The target was an L,D-TPase catalytic domain-containing protein from Pseudomonadota.

Target sequence: MEIVVSPEGWIDWGAGRRRCALGKGGVRPDKREGDGATPAGRFPLRRALYRPDHGPAPATALPCAAIAPEDGWGDDPADPAAYNRPVRLPHPARHERMWRDDALYDLVIVIGHNDDPPVPGLGSAVFVHLARPDWGPTEGCVALTRADMLELLAAAAPGDALVVMQP

Starting minibinder sequence: DEFFDFADEKGYYSKAKARRFLKEAEEQLRIFEKVGKRRGNPAYGKRLRRNFERNARRFRAILAR

Structure prediction before any mutation:
């Protein structure tokens, strides 16, 4: 199954067009770390993550794991060994905390952007996650409502891909 | 499974949360049954249904405490 994302801000996995938020830098094929862009291209779905204190494990055929308070994600190009990879906190180099203070990472799909192997500087931590209540832009992720994410996760399986259309 | 037991041991589940999460788990089962038919794998469907039903039963047990 291909999950299509348009530069105009819709997502469709065969269930009709749904709204999504995209990176504040728009859609770009040549994403770089920190540019705020959503990468154009085809990205395999790797696994789902969820906050076990904010909801039940989602319905999905994807590999699925709970987020823990000690979960980070490396985003420092100067730390190539951890760049665009899970890290255990505390971690000495720059990273994200996956256990956020808001609801954005309550449900996450990890996709195959710059991950085989990661190349430092070409972008990190590009996920599908939950949209802000005000639908503000992301830093490069694709964001949709909790209801739509649960439906997407129920449809998703290993071998499926996110396809972000060229602008 | 391991995700439920971990969260329960950490004290994440109040009765109010368990009631809310039970409702969401039951809704996810309904969504899965509509969508899972399109994927066409009986072993996949049976395993995921058992997992949902187990999670729903666990949240009901929290409500009964």
């Amino acid at each position: 199954m291909e999950i299509v994302v348009s530069p105009e801000g819709w997502i469709d996995w065969g269930a009709g067009r749904r709204r999504c938020a995209l990176g504040k830098g728009g859609v770009r094929p040549d994403k770089r770390e920190g540019d705020g862009a959503t990468p154009a291209g085809r990205f395999p779905l790797r696994r789902a993550l969820y906050r076990p204190d904010h909801g039940p494990a989602p319905a999905t055929a994807l590999p699925c794991a709970a987020i823990a308070p000690e979960d980070g994600w490396g985003d420092d190009p100067a730390d190539p060994a951890a760049y665009n990879r899970p890290v255990r906190l505390p971690h000495p180099a720059r990273h994200e905390r996956m256990w956020r203070d808001d609801a954005l990472y309550d449900l996450v799909i990890v996709i195959g952007h710059n991950d085989d192997p990661p190349v430092p500087g070409l972008g990190s931590a590009v996920f599908v996650h939950l949209a802000r209540p005000d639908w503000g832009p992301t830093e490069g992720c694709v964001a949709l409502t909790r209801a739509d994410m649960l439906e997407l996760l129920a449809a998703a399986a290993p071998g499926d891909a996110l396809v972000v259309m060229q602008p | 499974d391991e995700f439920f037991d971990f969260a329960d041991e950490k004290g994440y589940y109040s009765k109010a949360k368990a009631r809310r999460f039970l409702k969401e788990a039951e809704e996810q089962l309904r969504i899965f049954e509509k969508v899972g038919k399109r994927r066409g794998n009986p072993a996949y469907g049976k395993r995921l249904r058992r997992n949902f039903e187990r999670n729903a039963r666990r949240f009901r047990a929290i409500l009964a405490r």

All statements about binding rest on computed assessments of modelled interfaces, and neither the structures nor the outcomes were measured.

The first trial made the swaps K17R, E24F and L48Y, and scored far below the parent (the best design so far, here the starting binder). Binder K17 had hydrogen-bonded to the backbone of target D53, E24 had touched target P56 and formed a salt bridge with R146, and L48 had rested against target T60. The variant could not be placed reliably on the target, and no single swap could be blamed.

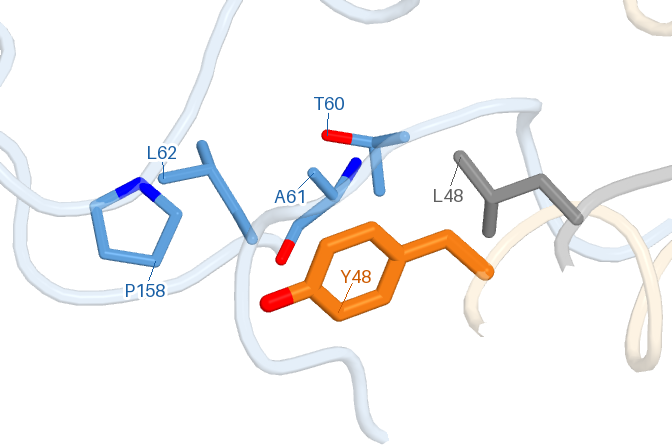
L48Y near target T60, A61, L62 and P158, with the variant overlaid on the parent's pose, the old side chain in gray, the new one in orange and target residues in blue. The close-ups each come from a single predicted structure, whose polar contacts are dashed; the discussion ignores those that don't recur across predictions.

In trial 2, F59H lowered the predicted affinity. This phenylalanine in binder helix 3 had lain against target P56, and with histidine the binding mode became uncertain. A more polar ring may have been a poor match for a hydrophobic position.

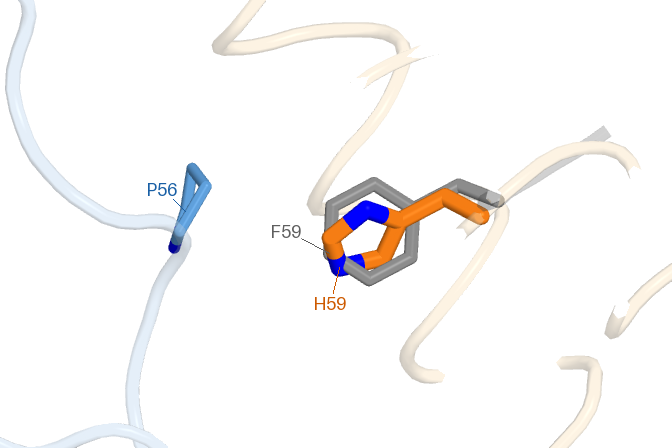
F59H beside target P56.

Trial 3 combined Y12M, K17H and E24I and was predicted to bind much more weakly. Y12, in the binder's first loop, had contacted target P52, D53 and W99, while K17 and E24 had supplied polar links to target D53 and R146. Changing an aromatic residue and two charged ones together may have removed too much, but there was no dependable model of the complex to confirm this.

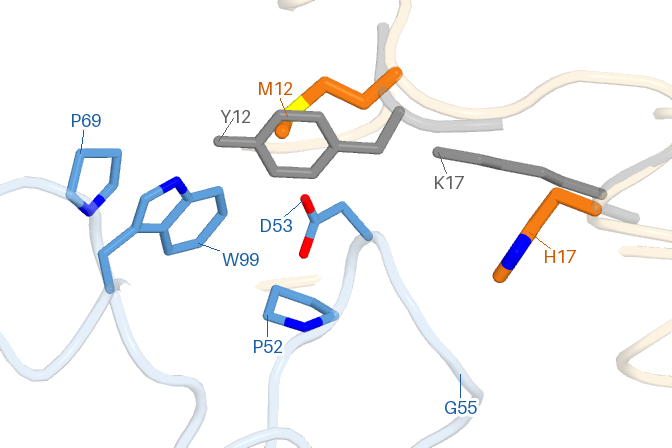
Y12M and K17H, overlaid on the parent's pose, with target P52, D53, G55, P69 and W99.

With F59I, in trial 4, predicted affinity was about unchanged, and the parent was retained. Isoleucine gave up the contact with target P56; elsewhere, binder V35 gained target A154 and binder F3 lost target A66. Set beside the histidine result, this suggested that hydrophobic character at position 59 mattered more than touching the proline.

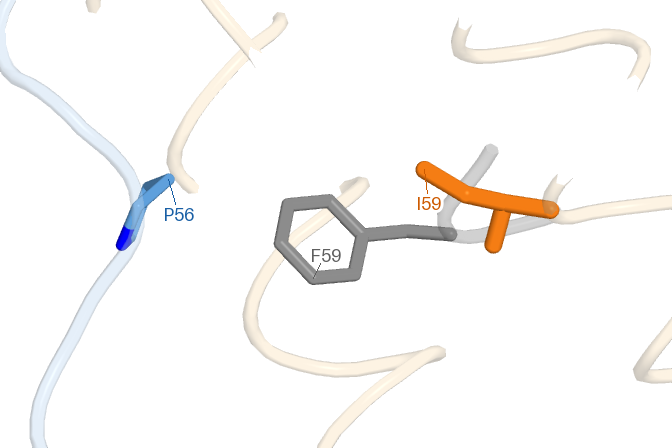
F59I beside target P56.

The F52P variant of trial 5 was predicted to bind worse. Binder F52 had packed against target A59, and the variant had no well-defined placement. Proline lacks both the aromatic ring and the backbone NH used in helical hydrogen bonding, so it may have disturbed helix 3 as well as the contact.

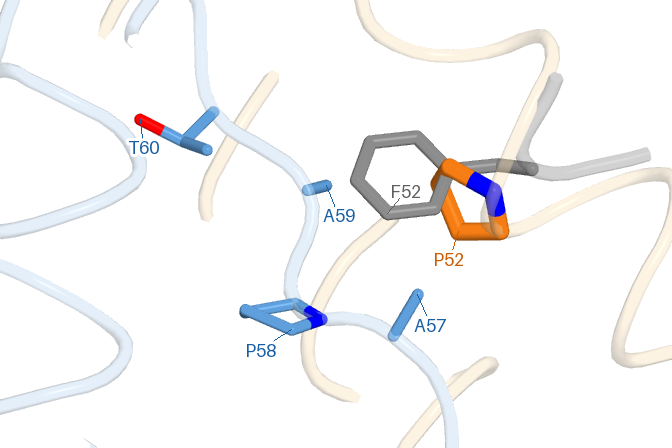
F52P with target A57, P58, A59 and T60.

Trial 6, R38I, scored about level with the parent and was not kept. The arginine in binder helix 2 had only grazed target G14, and isoleucine brushed M1, W13, G14 and A15 just as lightly, as expected at the rim of an interface. Binder V35 picked up target A154, while binder E24 lost its contact with target P56.

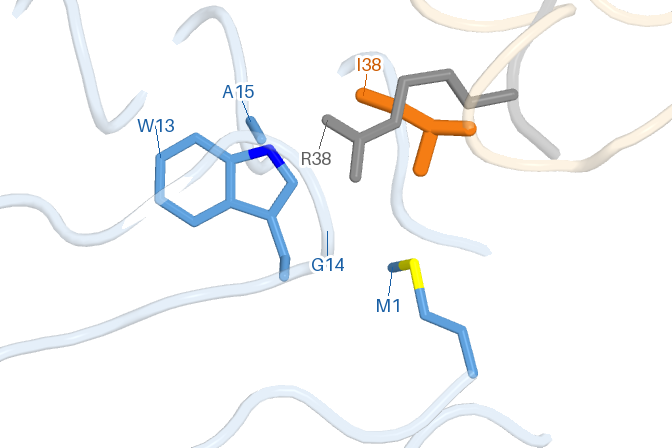
R38I near target M1, W13, G14 and A15, with the parent overlaid on the variant's pose.

Trial 7 introduced F3D, Q28F and R39Q, and predicted affinity was far lower. In the parent, F3 had contacted target A65 and A66, Q28 had met target L150, and R39 had lain against target M1 while pairing with D160. No reliable complex emerged. Charge at a nonpolar contact, added bulk and loss of the salt bridge were all plausible causes, but they could not be separated.

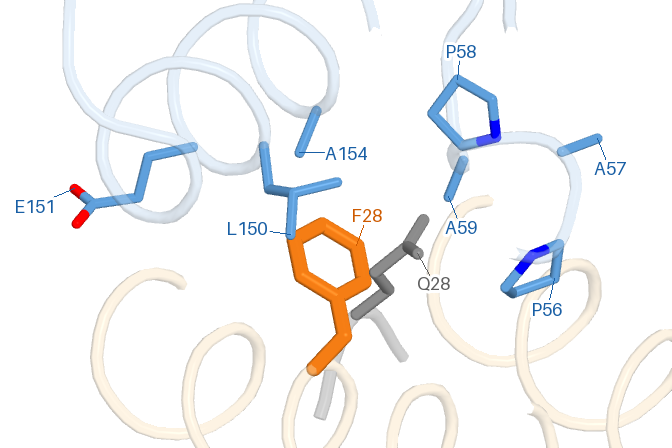
Q28F with target P56 to A59, L150, E151 and A154.

In trial 8, L48V was predicted to bind much more tightly. Leucine in binder helix 3 had contacted target T60, whereas valine met both A59 and T60, and neighbouring binder R47 gained a hydrogen bond to the backbone of target A61. The shorter side chain probably let the helix settle closer to this loop of small residues. This variant became the parent.

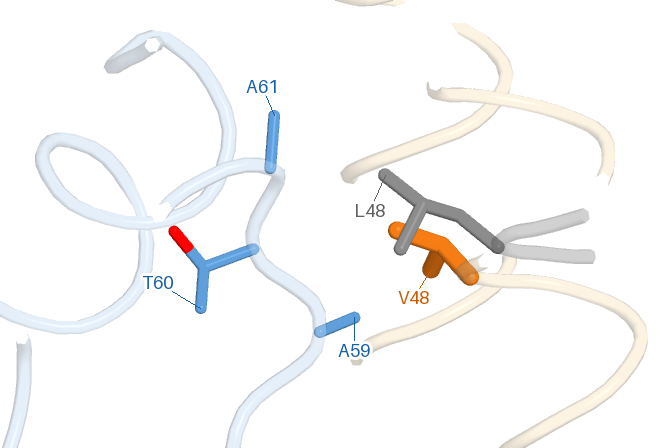
L48V with target A59, T60 and A61.

The swaps F6I, F32L and V48A of trial 9 scored far below the new parent. Binder F6 had touched target P69, but isolumine found no lasting partner. Binder F32 had spanned target A59, T60 and A154, whereas leucine only skimmed A154. Alanine at binder position 48 kept valine's partners. Binder Y44 traded its packing on target A61 and A157 for hydrogen bonds to the backbone of A154 and A155, binder F59 gained target P56, and binder R39 lost its salt bridge. The contacts pointed toward the missing aromatic rings, although no swap was isolated.

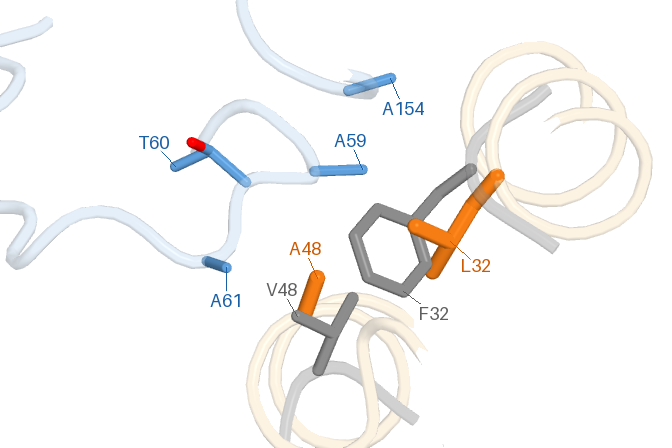
F32L and V48A with target A59, T60, A61 and A154.

Trial 10 combined A7L, I31L and N41R, and predicted affinity was higher. Binder L7 reached target P52 where alanine had made no stable contact, and L31 packed against target E151 and A154 where isoleucine had only grazed A154. Unlike the asparagine, R41 in binder helix 3 engaged the target, hydrogen-bonding to the A155 backbone, lying against A157 and forming a salt bridge with D160. Binder R39 gave up its own polar bonds to those A155 and D160 sites. Each swap added contact and any could have contributed; all three were carried forward.

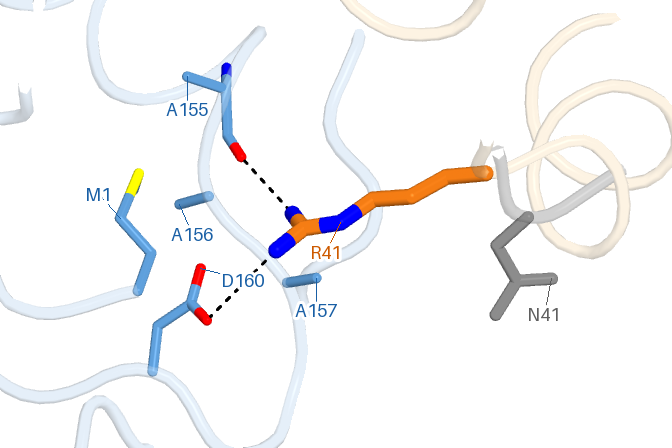
N41R with target M1, A155, A156, A157 and D160.

P42E, in trial 11, scored above the parent and was also kept. Neither residue at this position made steady contact with the target, and the only gain was between binder L31 and target L150. Glutamate near the start of helix 3 may have altered the helix's stability or position, but the contacts did not establish a cause.

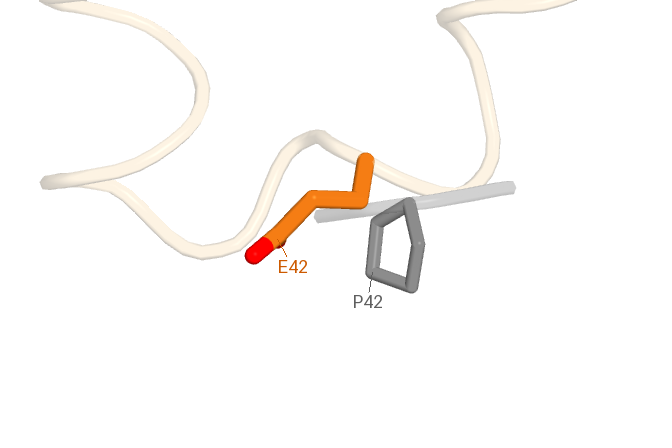
P42E, with no target residue near enough to be drawn.

Trial 12 made the swaps Q28N, K34R and R49I and was predicted to bind about as well as the parent, which stayed in place. Binder position 28 exchanged packing against target L150 for a hydrogen bond to the backbone of target A57, possibly an even trade. Binder positions 34 and 49 had no persistent target contact before or after.

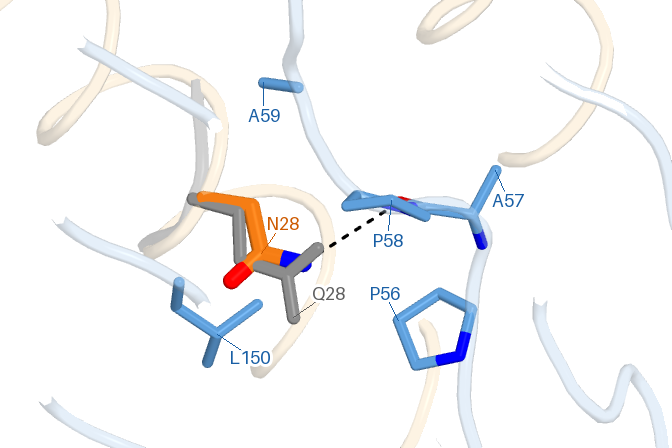
Q28N with target P56 to A59 and L150.

In trial 13, L7F, Y12F and Y44L together gave a lower predicted affinity. Binder F7 kept target P52 and added W99, while F12 lost W99 and retained D53. Binder L44 still met target A61 but not A157 or P158, which the tyrosine had reached. Binder F3 also lost target P52, I67 and P69. Rearrangement around helix 1 or the smaller side chain at position 44 could have been responsible.

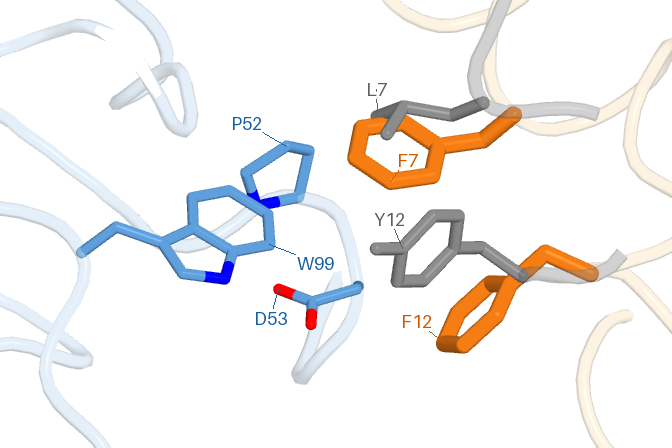
L7F and Y12F with target P52, D53 and W99.

Trial 14 tested Q28N alone, and predicted affinity was essentially unchanged. The shorter amide in binder helix 2 again left target L150 and hydrogen-bonded to the A57 backbone, supporting the idea that the two interactions were of similar value. The parent kept its glutamine.

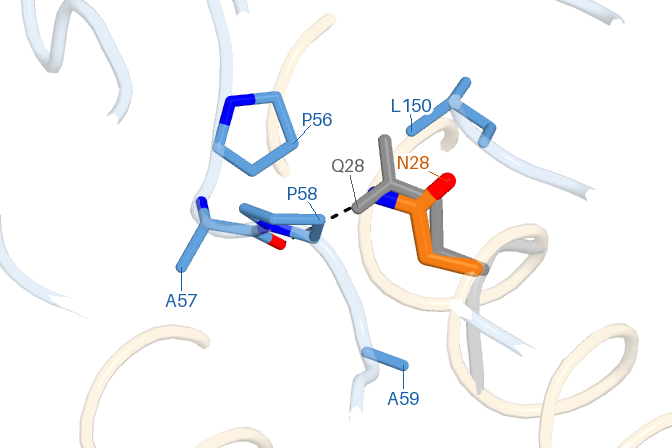
Q28N as a single swap, with target P56 to A59 and L150.

The E26K variant of trial 15 scored on a par with the parent and was not adopted. Neither side chain at this helix 2 position engaged the target, which probably explained why reversing the charge mattered so little.

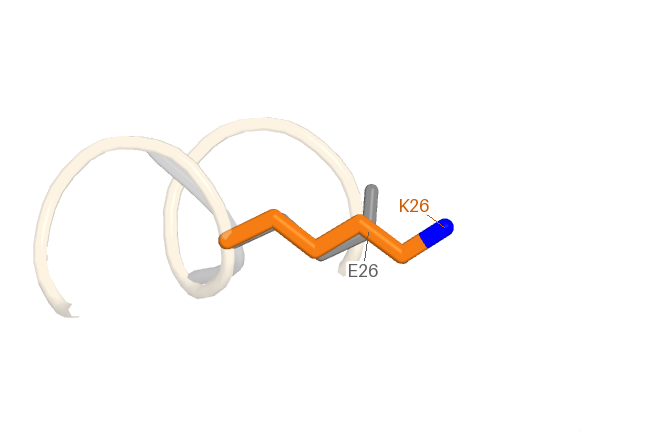
E26K, with no target residue close enough to show.

In trial 16, E24N left predicted affinity much as it was, and the parent stood. Glutamate and asparagine both rested against target P56. The starting design's salt bridge to target R146 was already absent from this parent, so the negative charge on binder residue 24 appeared dispensable here.

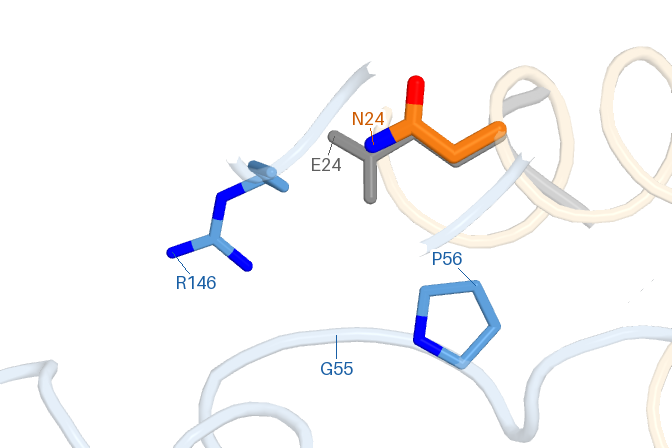
E24N with target G55, P56 and R146.

Trial 17, L29M, was predicted to bind about as tightly as the parent and was not carried forward. Both side chains, on binder helix 2, made only glancing contact with target A59. Exchanging similarly sized hydrophobic residues apparently did little to the interface.

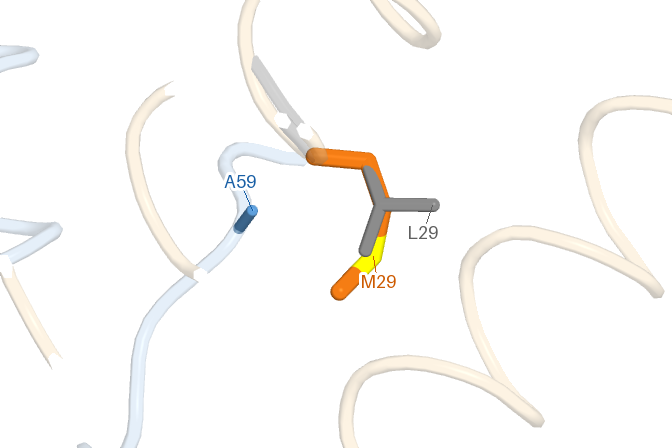
L29M beside target A59.

With F21Q, in trial 18, the design was predicted to bind more weakly, so the parent was retained. The phenylalanine in binder helix 2 had covered target D53, H54, G55 and P56. Glutamine kept G55 and P56 and added a hydrogen bond to the target P52 backbone, but lost D53 and H54. A broad, flat ring seemed to suit this stretch of loop better than an extra polar bond did.

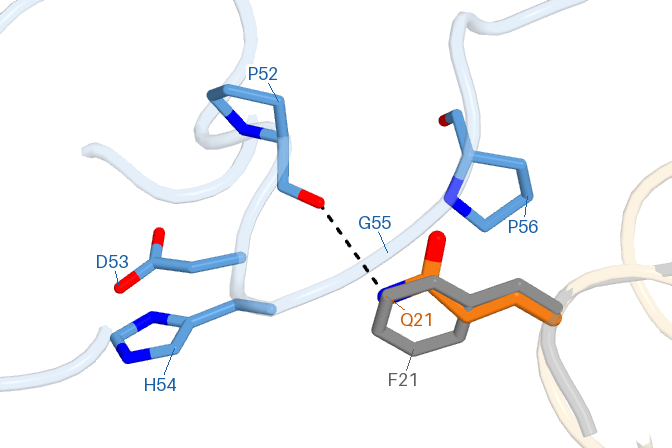
F21Q with target P52, D53, H54, G55 and P56.

The best design overall was that of trial 11, carrying A7L, I31L, N41R, P42E and L48V. It scored far above the starting binder, and its interface was predicted with confidence.

Final sequence: DEFFDFLDEKGYYSKAKARRFLKEAEEQLRLFEKVGKRRGREAYGKRVRRNFERNARRFRAILAR

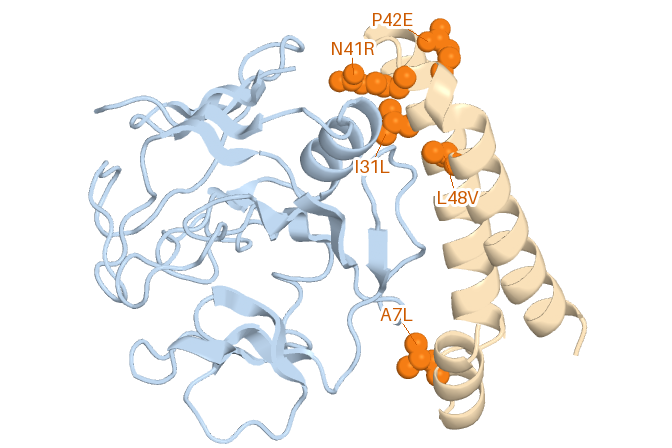
The whole final complex, with the target in pale blue, the binder in pale orange and the side chains that differ from the start as orange spheres.

Taken together, the predictions favored a binder that covered the target's proline- and alanine-rich loops with hydrophobic side chains and hydrogen-bonded to their backbone. Around target P52 to P56, A66 to P69 and W99, the interface was carried by the binder's aromatic F3, Y12, Y13 and F21, together with L7 and A25, with Y13 and K17 bonding to backbone. Of these, the ring at position 21 had the most direct support. Against target A59 to A61, the clearest preference was for compact valine over leucine at binder position 48, accompanied by a backbone hydrogen bond from R47. The binder's aromatic F32 and Y44 bridged from that loop to target A154, A157 and P158. Its aliphatic L31 and V35 lined the target helix from L150 to A155, and its long, positively charged R41 paired with target D160. Positions 7, 31, 32, 41 and 44 were only changed in combination, whereas glutamate at 42 was favored over proline on its own, without direct contact.

The predictions disfavored glutamine at binder position 21, histidine at 59 and proline at 52 within helix 3, as well as combined swaps that stripped aromatic rings from the interface. Single swaps at binder positions 24, 26, 28, 29 and 38 were tolerated but brought no predicted gain.